# Designing a nanobody against a HigA family antidote

The target is a HigA family antidote, the antitoxin of an addiction module from Alphaproteobacteria. The site is largely helical, with hydrophobic side chains lying among polar groups and adjoining loops.

Target sequence: MSDVAKLLKVSRQTLHAILREEAPVTPAMALRLGKLCGNGPDLWVNLQARYDLARLATELEDELATIPTLNAA

Starting nanobody: EVQLVESGGGQVETGGSLRLSCQASGSIDDIYSTAWFRQRPGKEREFVATILIVSGYTTYGSSVKGRFTISRDNAKSTVYLQMNSLKPEDTAVYYCYALTVDYISWGQGTQVTVSS

A model of the two together, with the target as the first chain:
């Protein structure tokens, strides 16, 4: 039986956090996960993008309110 | 541990549809992702589709995108692969797998045969 966290050289807790979308996925980790799972890095890169957008939307809320949507007549 | 059982395979004509099921049992709360792979005769196992359990985010292999849909029913601990517009090239043994932090668990596979 393979140990996924061991093969990725991270703690089980870190891997849990990544898979629960509670911690970042570096490009290197996306490549490792894509190789291990056989589904390529794009899914894992997109997971990181979702994590970053959720965090930054809160941080940038006031700034975003000042930016208009140009196609919203 | 997690056990996976595929079902729904069979023979179908070109242009037809099938729905495969992958039912999980055992430590199902440990599953973070379920995926489908297939192995065509004389070929290596290739990626078909993945679903992430938390977000529901999906991705597909290029040869099946637009024709296949992966989905889940959490109440039944089951992931489905809806296969439409089937072609002879889709003939393969289809495997599901489940990703946990400790291991990847594979099903035993189900045969899909698409006749011309």
């Amino acid at each position: 039986m393979s140990d996924v966290a061991k093969l990725l050289k991270v703690s089980r807790q870190t891997l849990h956090a990544i898979l629960r979308e509670e911690a970042p996925v570096t490009p290197a980790m996306a490549l490792r996960l894509g190789k291990l799972c056989g589904n390529g890095p794009d899914l894992w890169v997109n997971l990181q993008a979702r994590y970053d957008l959720a965090r930054l939307a809160t941080e940038l809320e006031d700034e975003l309110a000042t930016i208009p949507t140009l196609n919203a007549a | 541990e997690v056990q996976l059982v595929e079902s729904g395979g069979g023979q179908v004509e070109t242009g037809g549809s099938l729905r495969l099921s992958c039912q999980a049992s055992g430590s199902i709360d440990d599953i973070y992702s379920t995926a489908w792979f297939r192995q065509r005769p004389g070929k290596e196992r290739e990626f078909v589709a993945t679903i992430l359990i938390v977000s529901g985010y999906t991705t597909y292999g290029s040869s099946v995108k637009g024709r296949f849909t992966i989905s889940r029913d959490n109440a039944k601990s089951t992931v489905y692969l809806q296969m439409n517009s089937l072609k002879p090239e889709d003939t393969a043994v289809y495997y599901c797998y489940a990703l946990t932090v400790d291991y990847i668990s594979w099903g035993q596979g189900t045969q899909v045969t698409v006749s011309s």

All structures and binding effects here come from computer models, not from measurement. Numbering is sequential along each chain, with no antibody scheme. Edited residues belong to the binder, and the partners they contact belong to the target. Each candidate is compared with the parent sequence, the best design up to that point.

## 1. S33L and Y57L

In CDR1, S33 has no steady partner, while Y57 in CDR2 touches target L43 and hydrogen-bonds to N46. What do two leucines do?

Result: Predicted affinity rises, and this becomes the parent sequence. Binder L33 reaches target W44, and L57 lies along N46, L47 and R50. Added hydrophobic contact probably outweighs the lost hydrogen bond, though either edit could be responsible.

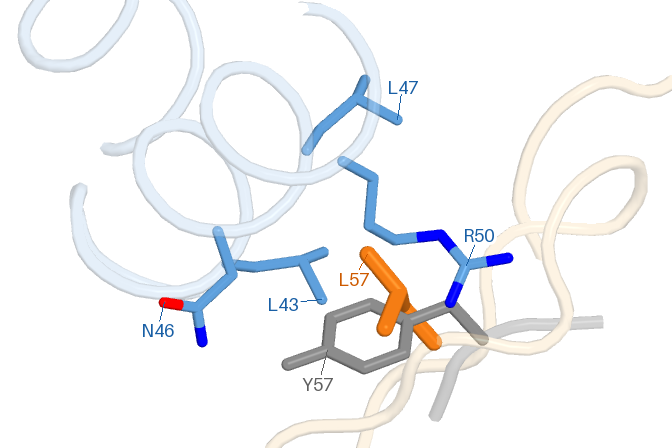
Y57L near target L43, N46, L47 and R50, with the old side chain gray, the new one orange and the target blue. In every panel, a dashed line is a polar contact in that particular model; the text follows the consensus of the predictions, so the two can differ.

## 2. Y32V and T50Q

Y32 in CDR1 hydrogen-bonds to target H16 and touches L19 and R20. T50 in CDR2 bonds to N39 and touches L43. How does this candidate fare?

Result: It is predicted to bind far worse and cannot be placed reliably. Valine may be too short to replace the ring, or glutamine too long for position 50.

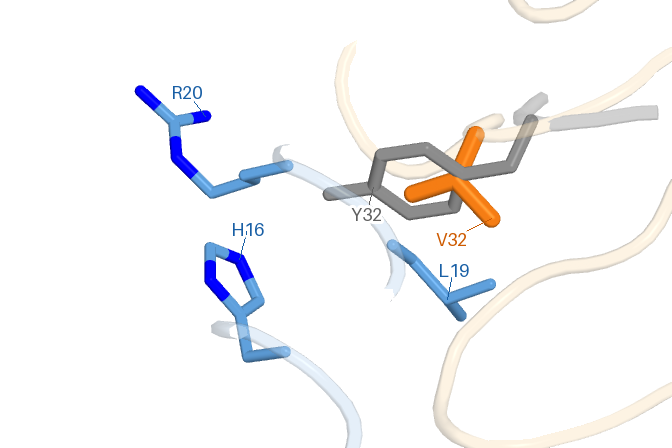
Y32V with target H16, L19 and R20.

## 3. L52T and Y103A

L52 in CDR2 covers target L43, W44 and L47, and Y103 in CDR3 rests against M1. What if both shrink?

Result: The pair is predicted to be harmful. T52 retains only L43, A103 just grazes V4, and binder T50 loses its bond to N39. Reduced burial at either position may contribute.

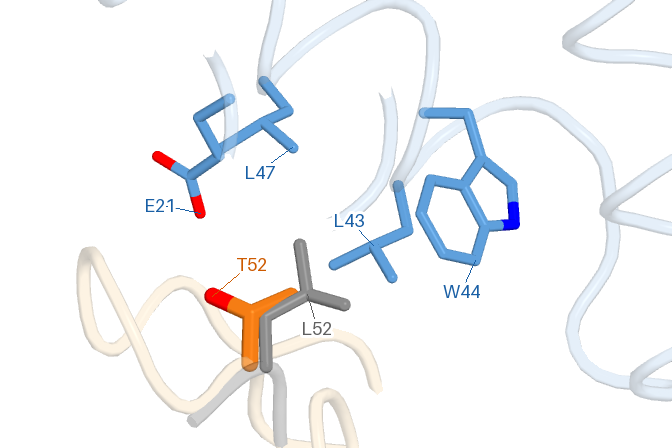
L52T with target E21, L43, W44 and L47.

## 4. Y32E and Y97L

Y32 spans target H16, L19 and R20, while Y97 in CDR3 hydrogen-bonds to the backbone of C37. What follows from replacing both?

Result: Predicted affinity falls, with no dependable pose. Leucine cannot make that side-chain hydrogen bond, and glutamate lacks a ring's broad surface, so either might be costly.

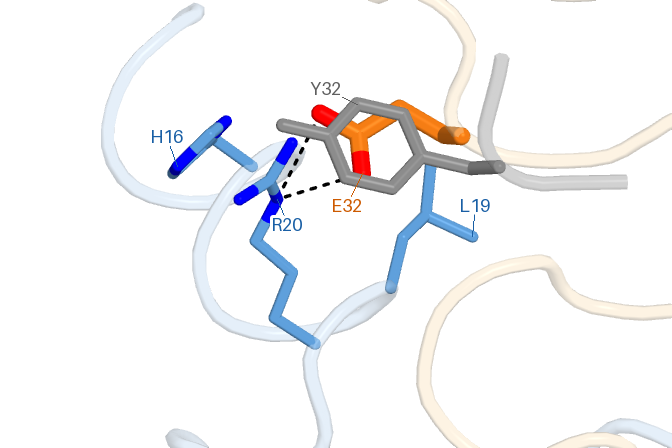
Y32E with target H16, L19 and R20.

## 5. D102Y and Y103L

D102 in CDR3 forms a salt bridge with target R12 and a backbone hydrogen bond with V4. Y103 touches M1. How do these edits compare with the parent sequence?

Result: They are predicted to bind worse, and the binder's placement is uncertain. Tyrosine may be too bulky at 102, but no reliable contacts support that idea.

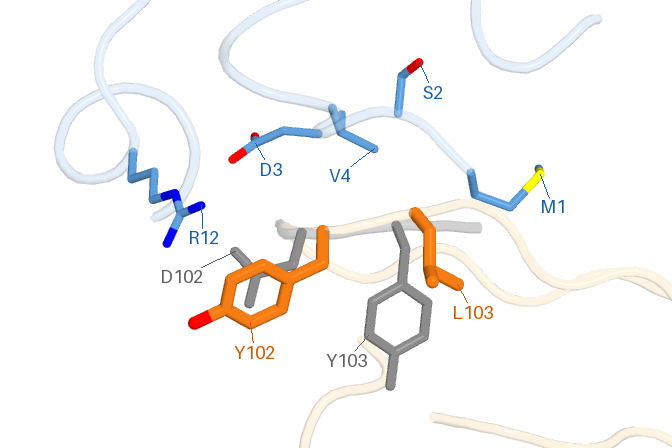
D102Y and Y103L with target M1, S2, D3, V4 and R12.

## 6. V54P and L57S

Within CDR2, V54 touches target E21, and L57 meets N46, L47 and R50. What do proline and serine bring?

Result: Predicted affinity drops. P54 touches R20 and S57 hydrogen-bonds to R50, but binder T50 and L52 both lose L43. A new polar bond apparently does not repay the lost packing, and proline may also distort the loop.

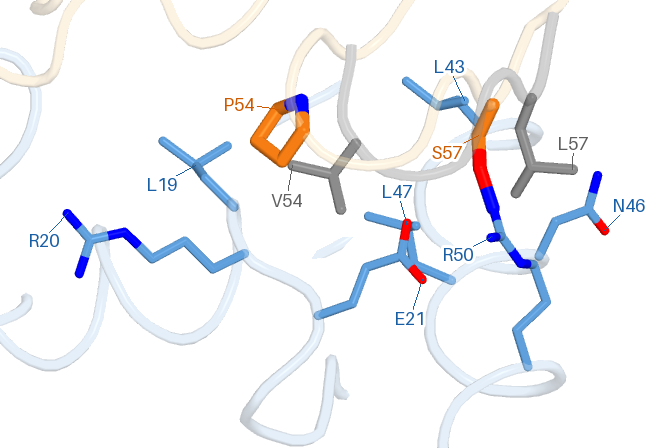
L57S and V54P with target R20, E21, L43, N46, L47 and R50.

## 7. V54P and Y103S

V54 sits against target E21, and Y103 against M1. What happens with this pairing?

Result: The candidate is predicted to bind worse. P54 only brushes L19, S103 hardly reaches V4, and binder L99 loses L19. Thinner contact in both loops is the likely cause.

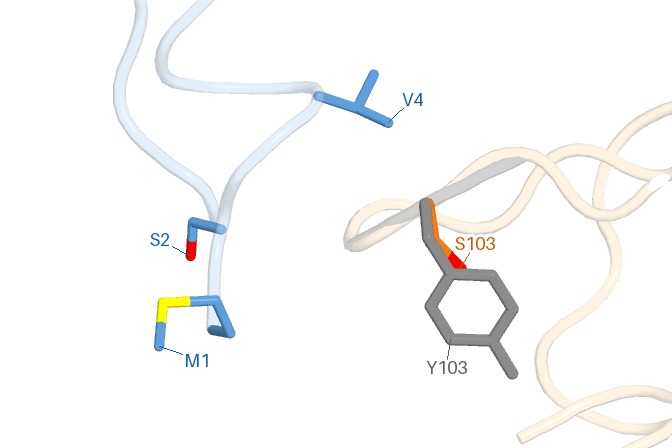
Y103S with target M1, S2 and V4.

## 8. Y32H and Y103E

Y32 bonds to target H16 and touches L19 and R20, while Y103 meets M1. Can histidine and glutamate take over?

Result: The edits are predicted to be harmful. H32 keeps H16 and L19 but misses R20, and E103 skims M1, S2 and V4. The smaller ring covers less, and a charged group probably suits methionine poorly.

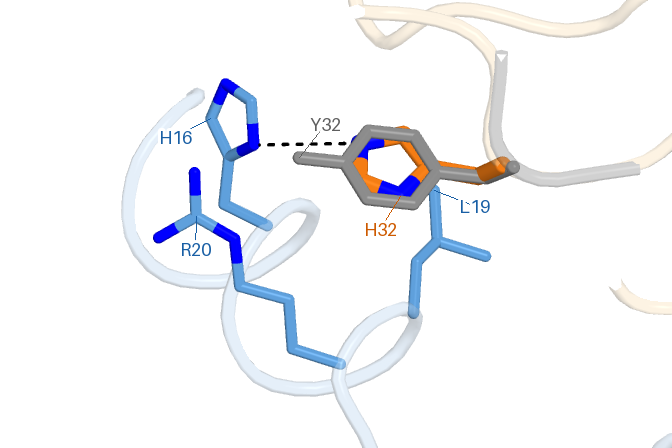
Y32H with target H16, L19 and R20.

## 9. T50M and Y103I

T50 hydrogen-bonds to target N39 and touches L43, and Y103 contacts M1. What is the effect of two aliphatic replacements?

Result: Predicted affinity falls. M50 reaches W44 but gives up N39 and L43, while I103 scarcely meets V4. Contacts gained elsewhere seem not to offset these losses.

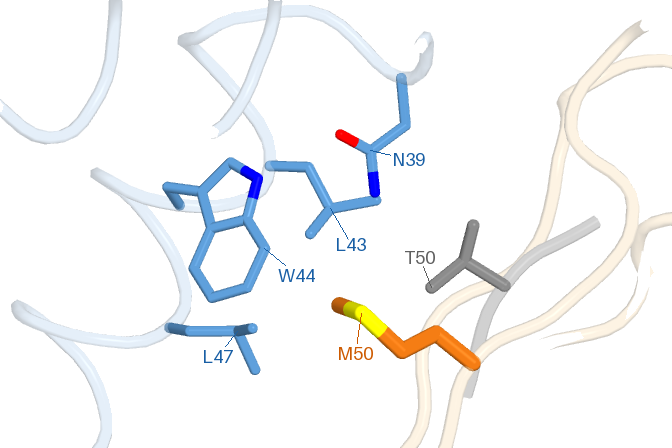
T50M with target N39, L43, W44 and L47.

## 10. L57Y and D102Y

L57 lies along target N46, L47 and R50, and D102 pairs with R12 and the V4 backbone. How do two tyrosines fare, one restoring the starting residue?

Result: This candidate is predicted to bind worse. As with the earlier D102Y candidate, no clear pose emerges, which casts suspicion on that edit without isolating it.

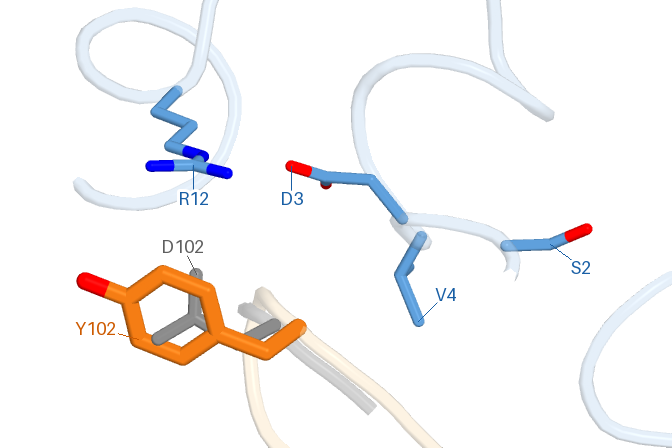
D102Y with target S2, D3, V4 and R12.

## 11. Y32F and L99F

Y32 hydrogen-bonds to target H16, and L99 in CDR3 nestles among V4, L19 and C37. What does phenylalanine do at both positions?

Result: Predicted affinity declines. F32 still covers H16, L19 and R20 without the hydrogen bond, and F99 adds L36. The missing hydroxyl or crowding at 99 could explain the loss.

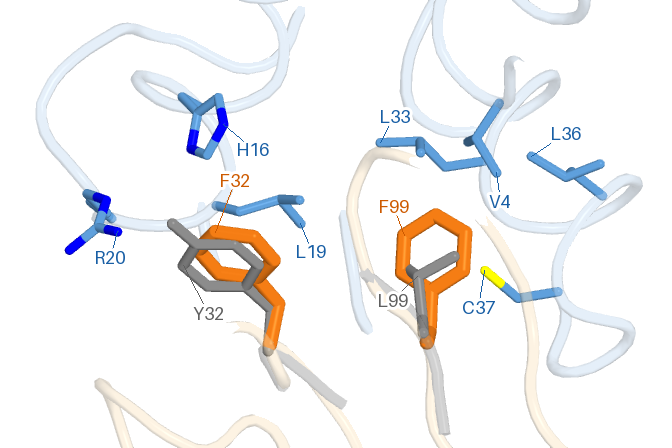
L99F and Y32F with target V4, H16, L19, R20, L36 and C37.

## 12. T50S and Y97Q

T50 bonds to target N39 and touches L43. Y97 rests on C37 and bonds to its backbone. What if both become smaller?

Result: The pair is predicted to be helpful and becomes the parent sequence. S50 and Q97 keep both hydrogen bonds. Binder L33 gains target L43, L99 gains W44 and I104 gains L36, although contacts with E21 disappear. Slimmer polar residues may let their hydrophobic neighbors settle closer.

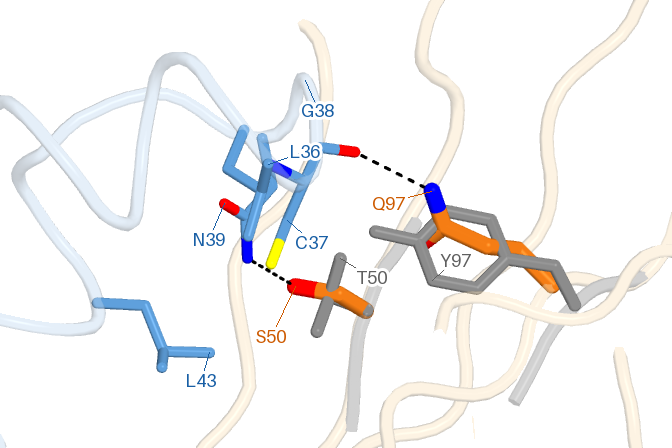
T50S and Y97Q with target L36, C37, G38, N39 and L43.

## 13. L33Y and T100N

Binder L33 touches target L43 and W44, while T100 in CDR3 only grazes V4. What changes with tyrosine and asparagine?

Result: The candidate is predicted to bind worse. Y33 adds C37 and a hydrogen bond to N39, but binder S50 loses its N39 bond and L99 loses W44. N100 remains peripheral. The ring seems to displace its neighbors' interactions.

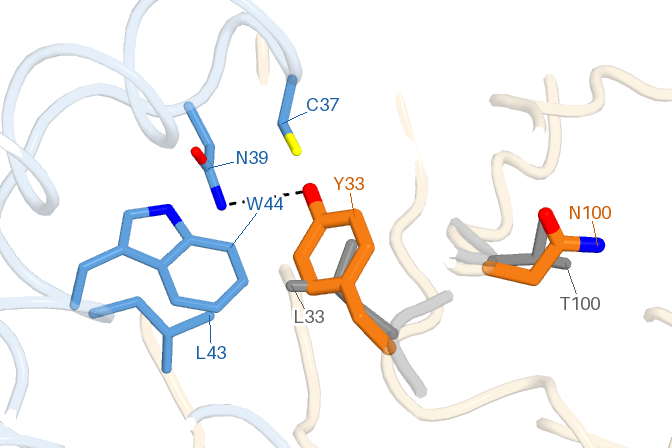
L33Y and T100N with target C37, N39, L43 and W44.

## 14. L57F and I104L

L57 meets target N46, L47 and R50, and I104 in CDR3 touches L36. How do these hydrophobic swaps fare?

Result: Predicted affinity falls. F57 misses L47, L104 shifts to C37, and binder S50 loses its bond to N39. Side-chain shape probably matters here as well as hydrophobicity.

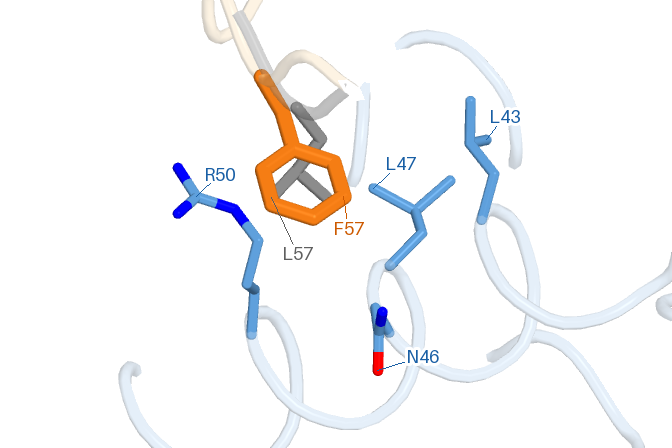
L57F with target L43, N46, L47 and R50.

## 15. Y32F and L52S

Y32 now hydrogen-bonds to both target H16 and R20, and L52 covers L43, W44 and L47. What follows from these edits?

Result: They are predicted to be harmless, with no clear gain, so the parent sequence stays. F32 keeps the ring contacts, while S52 trades its hydrophobic partners for a hydrogen bond to E21, which may compensate. Neither the hydroxyl at 32 nor leucine at 52 appears indispensable.

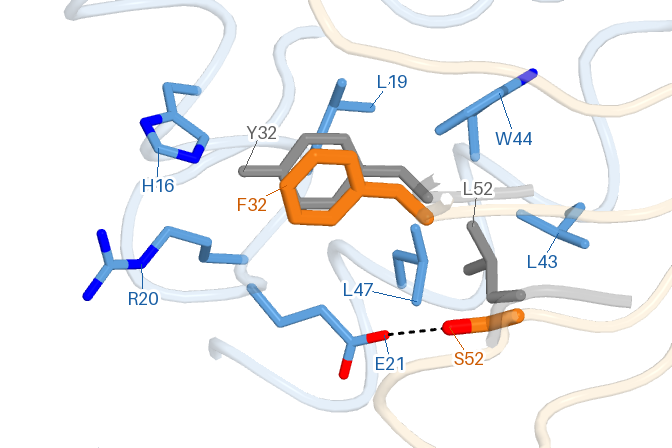
Y32F and L52S with target H16, L19, R20, E21, L43, W44 and L47.

## 16. T100E and V101I

In CDR3, T100 brushes target V4, while V101 touches L15 and H16 and bonds to A5 through its backbone. What do glutamate and isoleucine change?

Result: Predicted affinity holds about level, and the edits are not kept. E100 stays marginal. I101 adds R12 but lacks the A5 bond, and binder Y32 loses R20, so gains and losses may cancel.

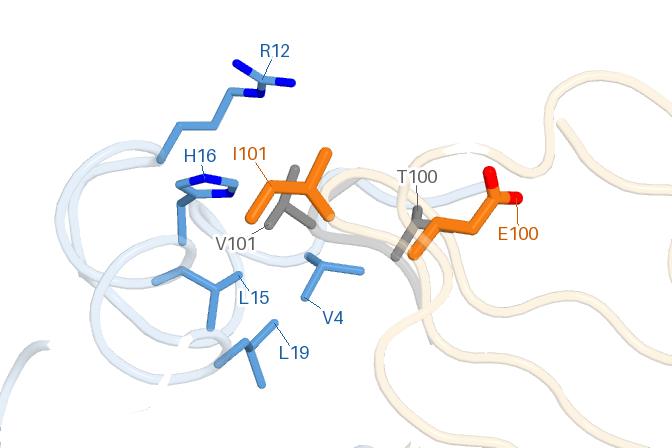
V101I and T100E with target V4, R12, L15, H16 and L19.

## 17. V54L and D102P

V54 now has no steady partner. D102 bonds to the target's V4 backbone and forms a salt bridge with R12, but sits near the like-charged D3. How does this candidate compare?

Result: It is predicted to bind better and becomes the parent sequence. L54 reaches R20, and P102 fits against D3 and R12 while keeping the V4 bond. Relief of charge repulsion, a stiffer CDR3 or the new leucine contact may outweigh the lost salt bridge.

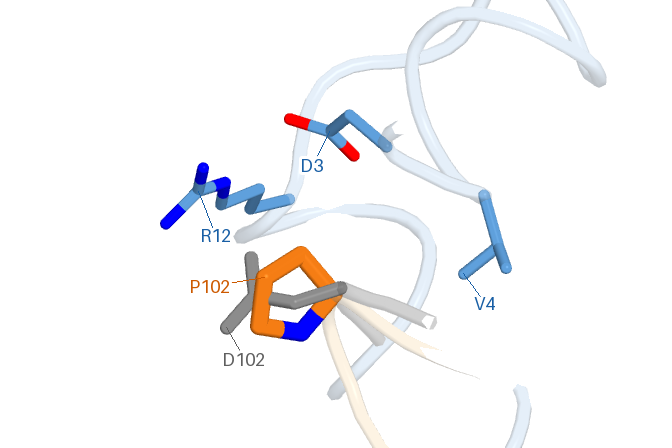
D102P with target D3, V4 and R12.

## 18. S55L and L99F

S55 in CDR2 touches target R50, and L99 sits among V4, L19 and C37. What happens when both grow?

Result: Predicted affinity falls sharply. L55 moves to E21, F99 additionally reaches target L33, L36 and W44, and binder Y32 loses its packing against R20. The added contacts do not explain the drop. Crowding at 99 would fit both L99F candidates, and leucine may suit the charged E21 poorly.

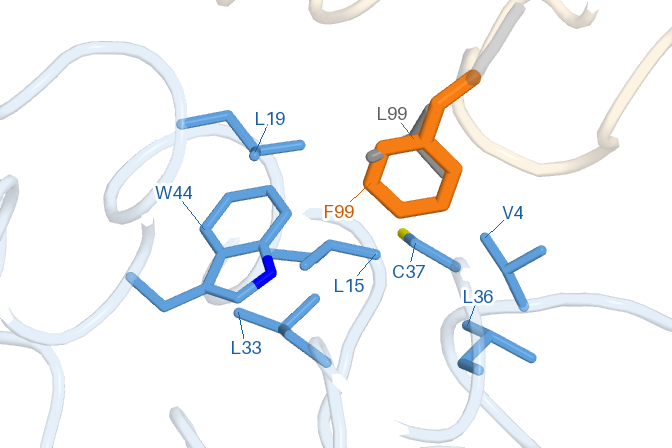
L99F with target V4, L19, L33, L36, C37 and W44.

## What this target wants

Candidate 17 is the best design, carrying S33L, T50S, V54L, Y57L, Y97Q and D102P. It is predicted to bind far better than the start, with a moderately confident interface.

Final nanobody: EVQLVESGGGQVETGGSLRLSCQASGSIDDIYLTAWFRQRPGKEREFVASILILSGLTTYGSSVKGRFTISRDNAKSTVYLQMNSLKPEDTAVYYCQALTVPYISWGQGTQVTVSS

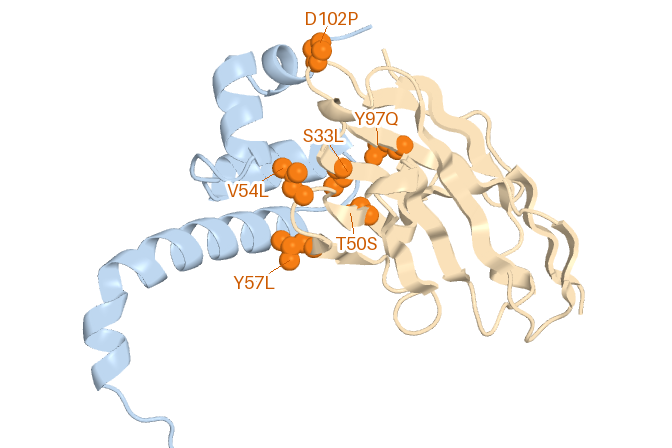
The final complex, with the target pale blue, the binder pale orange and side chains that differ from the start as orange spheres.

Because edits came in pairs, preferences at single positions are inferences. The predictions favor leucines on the hydrophobic surface: binder L33 against target C37 and W44, L57 along N46, L47 and R50, and L99 among V4, L19 and C37. Binder L52 covers L43, W44 and L47, though a serine bonding to E21 seems tolerable.

They also favor a six-membered aromatic ring at 32 across target H16, L19 and R20, leucine at 54 beside R20, and slim hydrogen-bonding residues at 50 and 97 for N39 and the C37 backbone. Near the target's N-terminus, they favor proline at 102 and tyrosine at 103 against M1.

The predictions argue against aromatic rings at 33, 57, 99 and 102, long side chains at 50, proline at 54, serine at 57, leucine at 55 or 97, and every replacement tried at 103. Extra contacts alone do not ensure a predicted gain, especially when they cost neighboring residues their own.